# Shaping a minibinder for CheW

How does a small protein cover a surface whose nonpolar side chains lie among polar and charged groups? This site on the chemotaxis protein CheW from Piscirickettsiaceae mixes proline, valine and leucine with glutamine, asparagine and lysine. A binder must shield the oily parts from water without leaving buried polar groups unpartnered.

Target sequence: MEASVSSASTSAGNEASFVASTQAAEQVLTFVLGRETYGLDILRVQEIRGWEPPTQLPQMPHYVKGVINMRGAVIPIVDLRQRFEIGQPTYDDSTVVIITKMRATDKIEGKQIEKTIGMVVDGVSDVESVDMQQLQPAPAFSEAGQVGEQFIKGLANVAEAQSADDKMIIVLNVDALIHQGIFNQLRH

Starting binder, 67 residues: MKKYTFIFYFKDGSTYRFELDGITKEEIADHIEFVFEMSDSLEELEVNGKTLDKEDVLYKVYKVLNQ

A model of the two together, with the target as the first chain:
Amino acid sequence: MEASVSSASTSAGNEASFVASTQAAEQVLTFVLGRETYGLDILRVQEIRGWEPPTQLPQMPHYVKGVINMRGAVIPIVDLRQRFEIGQPTYDDSTVVIITKMRATDKIEGKQIEKTIGMVVDGVSDVESVDMQQLQPAPAFSEAGQVGEQFIKGLANVAEAQSADDKMIIVLNVDALIHQGIFNQLRH
Amino acid sequence: MKKYTFIFYFKDGSTYRFELDGITKEEIADHIEFVFEMSDSLEELEVNGKTLDKEDVLYKVYKVLNQ
């Protein structure tokens, strides 16, 4: 299953009569995987750091690069380029690790828990304001990408000044990534 | 209990060891769940010298952490 799209449509519908705050729009940290720009909620970003080889673990999938110790926490490091087979995974001075907080449900007690994971990407760009209530649906298919639609909240267009071509941002569903992409939740 | 030593044993004889103090039990459980979920070669886990097999490991670790 492959999902990645640069299709956009402007929404004309407004439900503003019930919404008290237009500043409910959220900010996303934008970053690059291959040729596409992705975004994740900036409030989930704990830290951004340059690549340093992590401590390797035996018997892991190839996209699990290892773990780091960050102030007493053991944080797994996964390479999103390898996980989704996007681009060429290089490890140099421009390679970035985004330390990210994600929510999940504890399998034993069913309570909400917080997970932390480091995601290796090709580089980070800017923080953009995005109206999360007006994301466009991600198409179920794309020739360019292999990021599954279950990992995508939607698409956002960010107007570039005087360009006729808006910049498309693929907004990630970080919580689904842990449940379905990292912990292999489909086995249960 | 303030300090936990974890040793993961894999089918090929390799091991992975870590020690934790000063972190939350949720973070410990998350890491153990990560290792258990990401490797099909995990055979057993040792917590402070006590061996747990991979059957019910998450439940057993949770009980240890909630003592």

All structures and outcomes here are computed rather than measured, so real binding may differ. Each candidate carries one mutation in the binder and is compared with the baseline, the best design so far.

## F10→E

What follows when F10→E puts a charge in the binder's first strand?

The mutation is predicted to diminish binding. F10 rests against the target's P58 and Q59, and a carboxylate is probably a poor substitute for a ring beside proline. The candidate cannot be placed reliably, so its contacts are unknown. F10 stays.

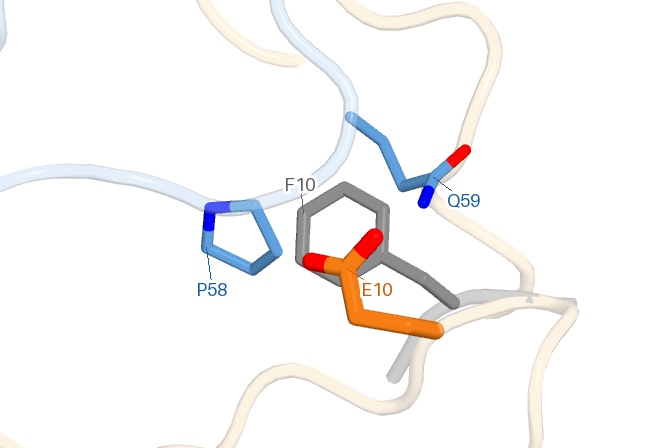
F10→E laid onto the earlier pose near P58 and Q59, with the old side chain gray, the new one orange and target residues blue. The close-ups each come from a single predicted structure, whose polar contacts are dashed; only those that persist from model to model count as bonds in the text.

## E27→G

How does the first helix respond to E27→G?

This candidate is far superior by the score and becomes the baseline. Glutamate leans on the target's A73, whereas glycine only grazes G72, A73 and V74. Losing the side chain may let the helix settle more comfortably against the target.

Elsewhere, binder F8 gains contact with target P58, binder F18 meets target L57, and binder S14 hydrogen-bonds to target Q59. The binder's D12 and Y16 let go of Q59 and L57, respectively.

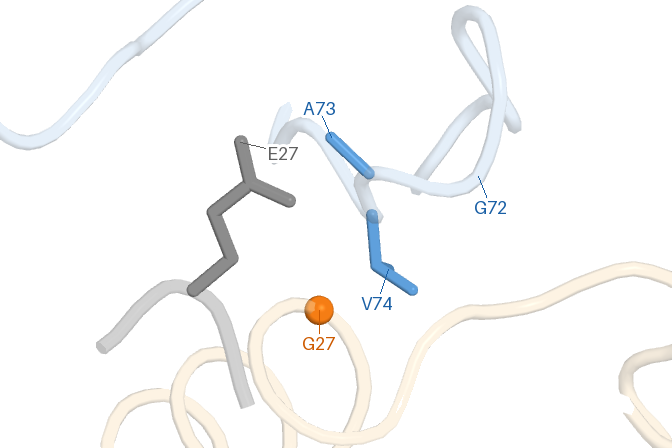
E27→G with target G72, A73 and V74.

## G27→A

Does G27→A, which adds a methyl group at the same spot, matter?

It is predicted to diminish binding sharply. Alanine presses on target A73, as glutamate does, and the contacts just gained by binder F8, S14 and F18 vanish. Although alanine usually suits helices better than glycine, even a methyl seems too bulky here. G27 is retained.

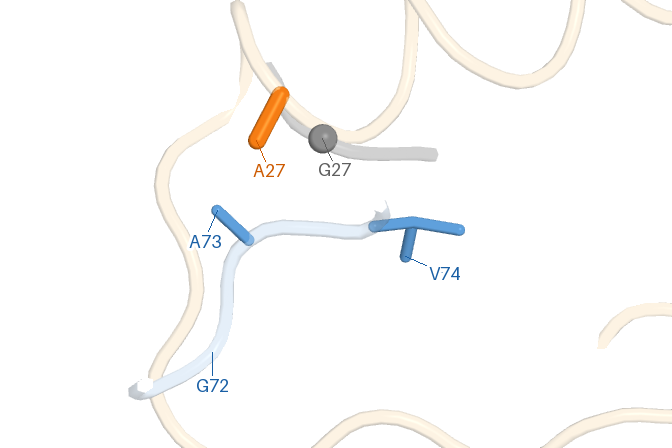
G27→A beside target G72, A73 and V74.

## L20→A

What does shortening a second-strand side chain with L20→A do?

The score is about level, so L20 remains. Leucine touches target V74, while alanine has no lasting partner. Binder F18 shifts from target L57 to V74, which may compensate.

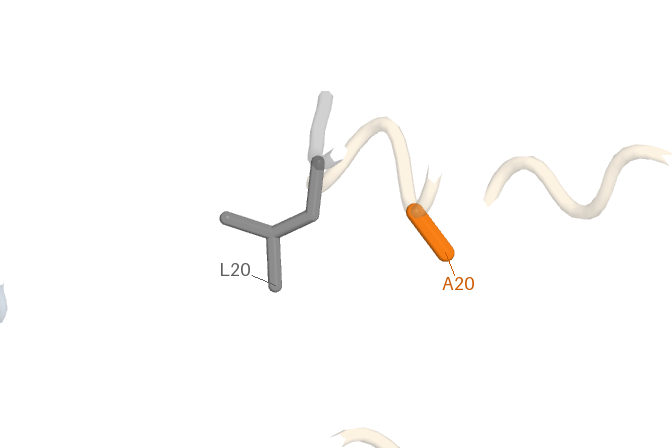
L20→A, with the old binder laid onto the new pose.

## I23→D

How does I23→D, farther along that strand, fare?

The candidate is far inferior by the score, and I23 is kept. Isoleucine lies against target N69 and V74, but the aspartate variant has no dependable placement. The cost of burying a charge beside valine is a plausible cause.

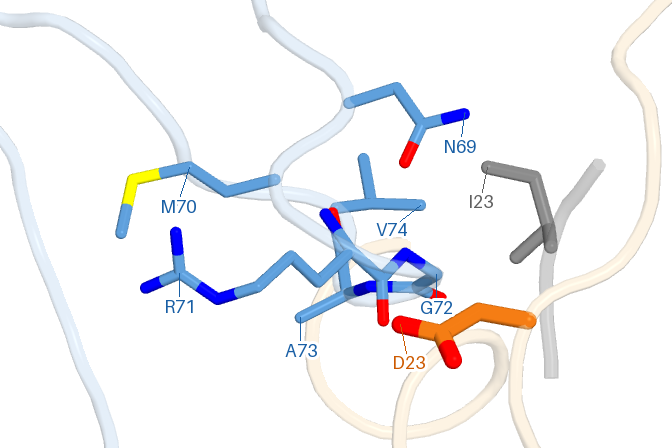
I23→D laid onto the earlier pose, with target N69 through V74.

## F18→L

What comes of exchanging a second-strand ring for a branched chain in F18→L?

The exchange is predicted to boost binding and joins the baseline. Phenylalanine sits against target T55 and L57, whereas leucine merely brushes these and Q56. Binder L58 also loosens from target K107. These lighter contacts do not explain the gain.

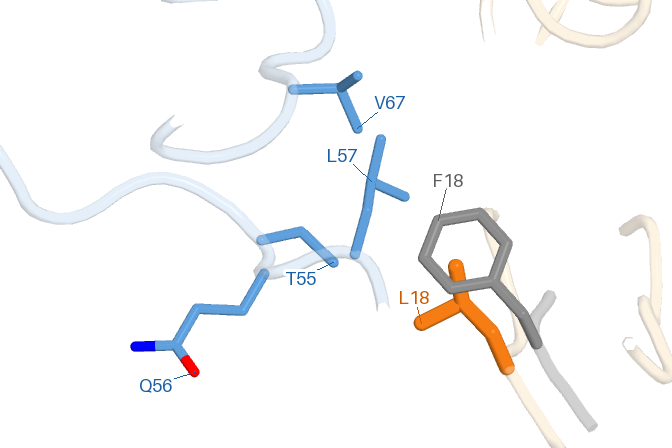
F18→L near target T55, Q56, L57 and V67.

## Y62→F

Y62→F removes a hydroxyl from the second helix; what is the effect?

Predicted binding is essentially unchanged, and Y62 stays. Tyrosine reaches target I108, while phenylalanine makes no consistent contact, suggesting that this interaction contributes little.

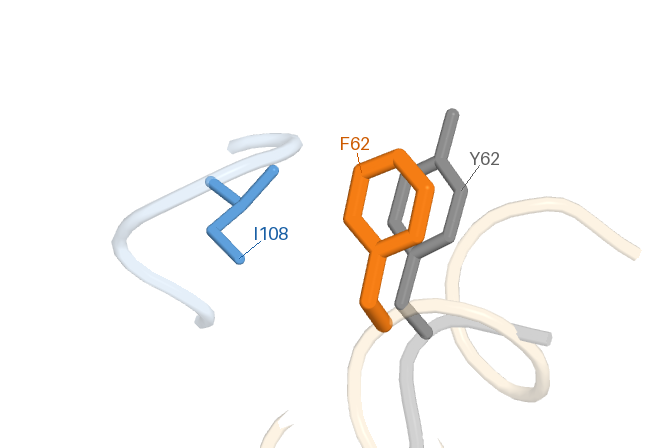
Y62→F with target I108.

## F34→Y

What happens when F34→Y adds a hydroxyl in the first helix?

Binding is predicted to diminish greatly, so F34 is retained. Phenylalanine nestles among the target's nonpolar L57, V64, P76 and F183. Tyrosine keeps P76 and F183 but trades L57 and V64 for M102 and K115, while binder M38 moves from target P61 and Y63 to V64. The pocket probably cannot satisfy a buried hydroxyl, forcing the ring aside.

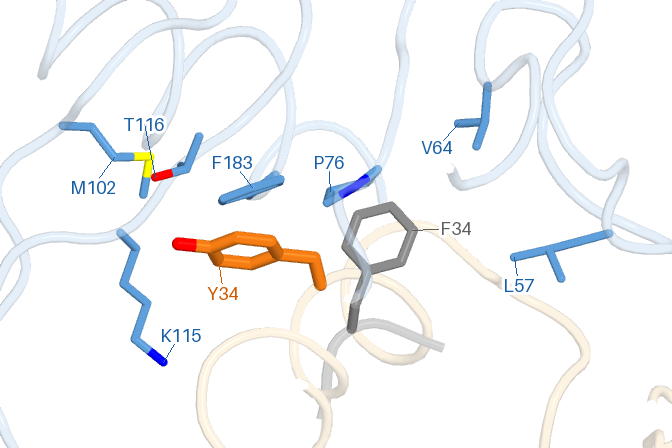
F34→Y among target residues including L57, V64, P76, M102, K115 and F183.

## I28→A

Where does I28→A, a smaller residue in the first helix, leave the design?

It is superior by the score, and A28 is carried forward. Isoleucine has no persistent target contact, and alanine only skims target V74, so the contacts offer little explanation. Less bulk next to binder G27 might ease the helix into place.

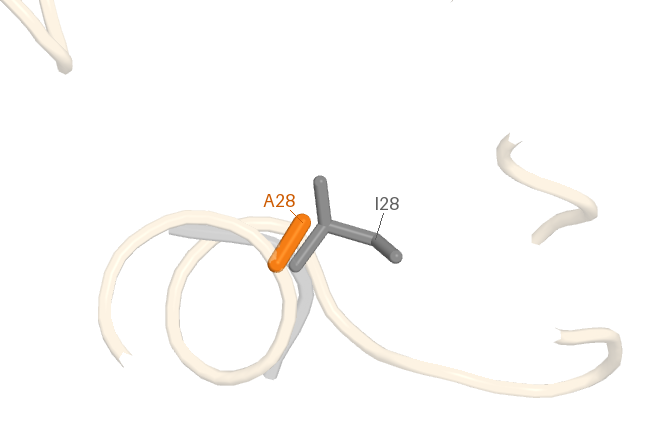
I28→A, with no target residue near enough to be drawn.

## F34→L

How does F34→L, nonpolar but without a ring, compare in the first helix?

This candidate is inferior by the score, leaving F34 in place. Leucine holds target P76 and F183 but misses L57 and V64, although binder E37 gains contact with F183. Tyrosine loses the same pair, which suggests that spanning the whole pocket matters.

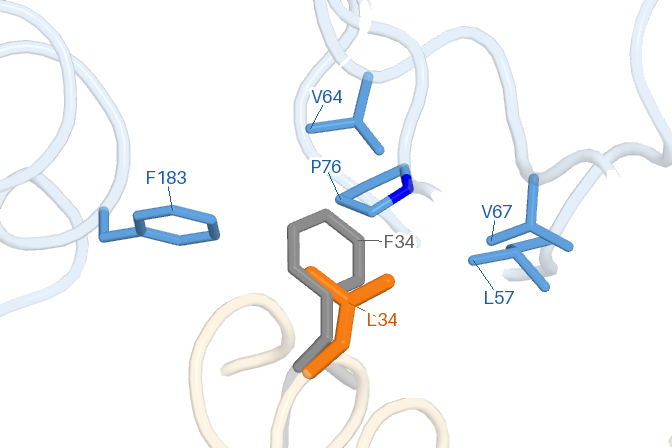
F34→L amid target L57, V64, V67, P76 and F183.

## M38→N

What does M38→N, a polar amide late in the first helix, bring?

The score hardly moves, and the baseline keeps M38. Methionine covers target P61, Y63 and F183, while asparagine meets I182 instead. Target M60 loses binder V35 and S39 but gains F34. This region seems able to rearrange at little cost.

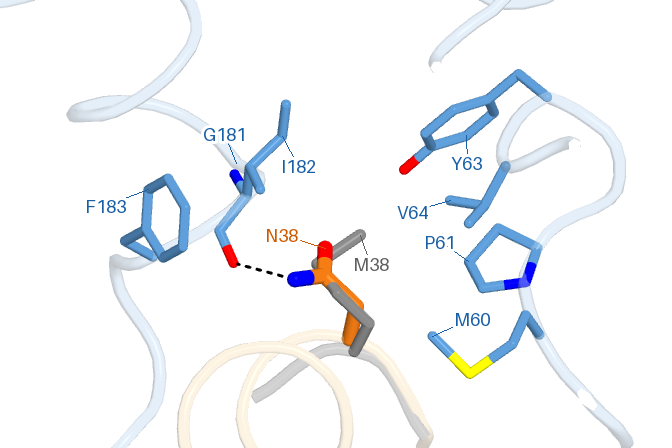
M38→N with target residues including M60, P61, Y63, I182 and F183.

## H31→F

Does swapping rings in the first helix through H31→F make a difference?

Predicted binding stays much the same, so H31 remains. Both rings contact target L57, V67 and V74, implying that shape may count for more here than histidine's polar nitrogens.

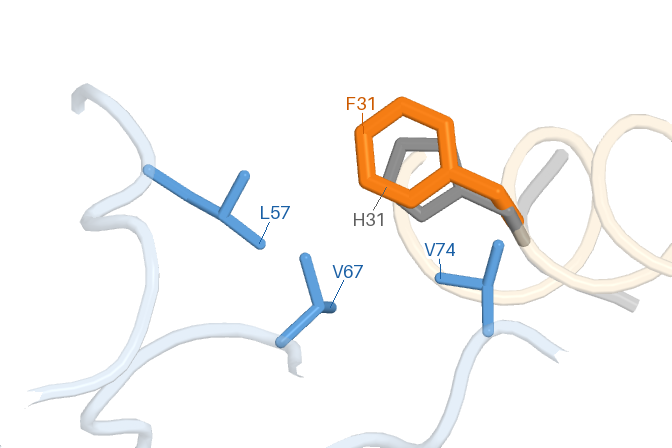
H31→F against target L57, V67 and V74.

## F8→Y

How does the first strand take an extra hydroxyl from F8→Y?

The candidate roughly ties with the baseline, which keeps F8. Either ring lies on target P58, apparently with room for the hydroxyl. Binder L18 gains contact with target T55, while binder L20 and H31 lose target V67.

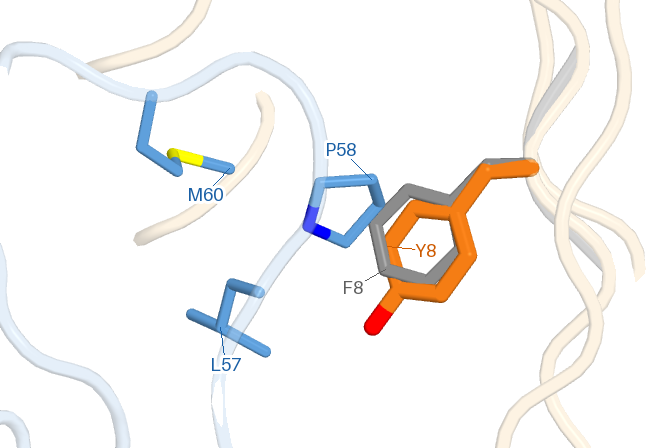
F8→Y near target L57, P58 and M60.

## Y59→L

What results from Y59→L in the second helix?

There is no appreciable change in score, and Y59 stays. Tyrosine makes only glancing contact with target I108 and leucine has no regular partner, so there is probably little to lose.

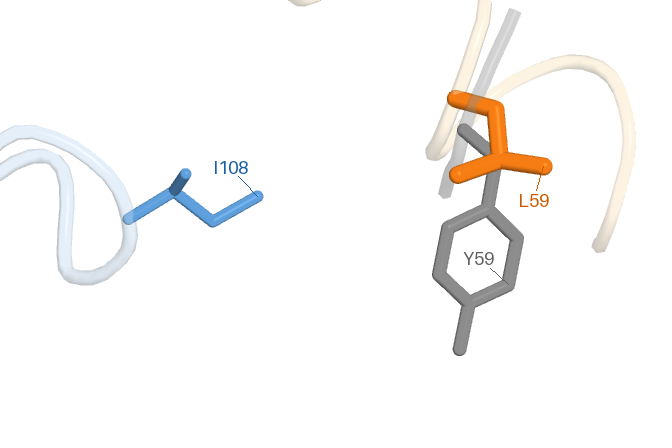
Y59→L beside target I108.

## L58→I

What is the effect of L58→I, which moves a branch point in the second helix?

The two designs are comparable by the score, so L58 is kept. Leucine lightly brushes target K107 and I108, while isoleucine sits more firmly on I108 with no evident benefit.

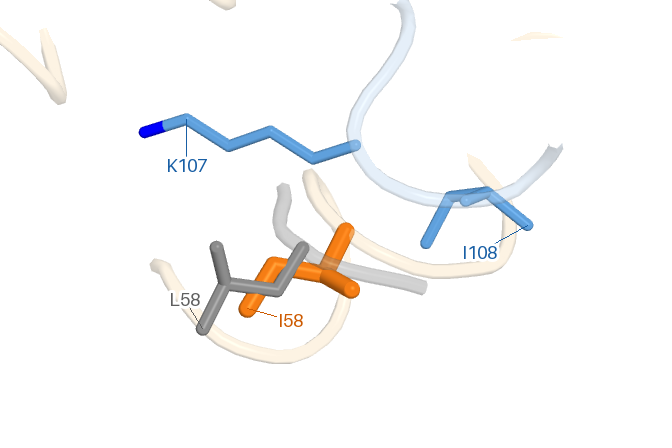
L58→I with target K107 and I108.

## The resulting design and what CheW asks of a binder

The best design combines E27→G, F18→L and I28→A. It is far superior to the start by the score, and its interface is predicted with confidence.

Final sequence: MKKYTFIFYFKDGSTYRLELDGITKEGAADHIEFVFEMSDSLEELEVNGKTLDKEDVLYKVYKVLNQ

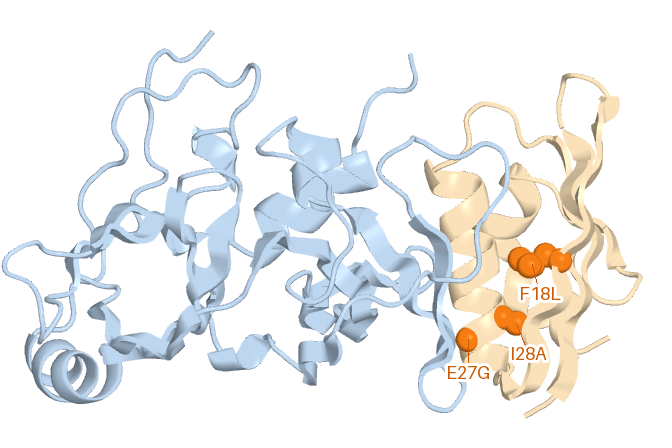
The final complex, with the target pale blue, the binder pale orange and side chains that differ from the start as orange spheres.

The predictions favor nonpolar anchors on the binder: F34 in the target pocket of L57, V64, P76 and F183, I23 against target N69 and V74, and F10 on target P58 and Q59. Binder position 31 accepts either histidine or phenylalanine. Around these, the model shows hydrogen bonds to target Q59, N69 and G72 and salt bridges to K115 and R187, though no candidate tests them directly.

They also favor little bulk where the first helix approaches target G72 to V74, with glycine at binder position 27 and alanine at 28. In the second strand, leucine is preferred to phenylalanine at 18. Positions 8, 20, 38, 58, 59 and 62 each tolerate the one replacement tried. The changes to avoid, by these predictions, are a negative charge at 10 or 23, even a small side chain at 27, and either an added hydroxyl or the loss of the ring at 34.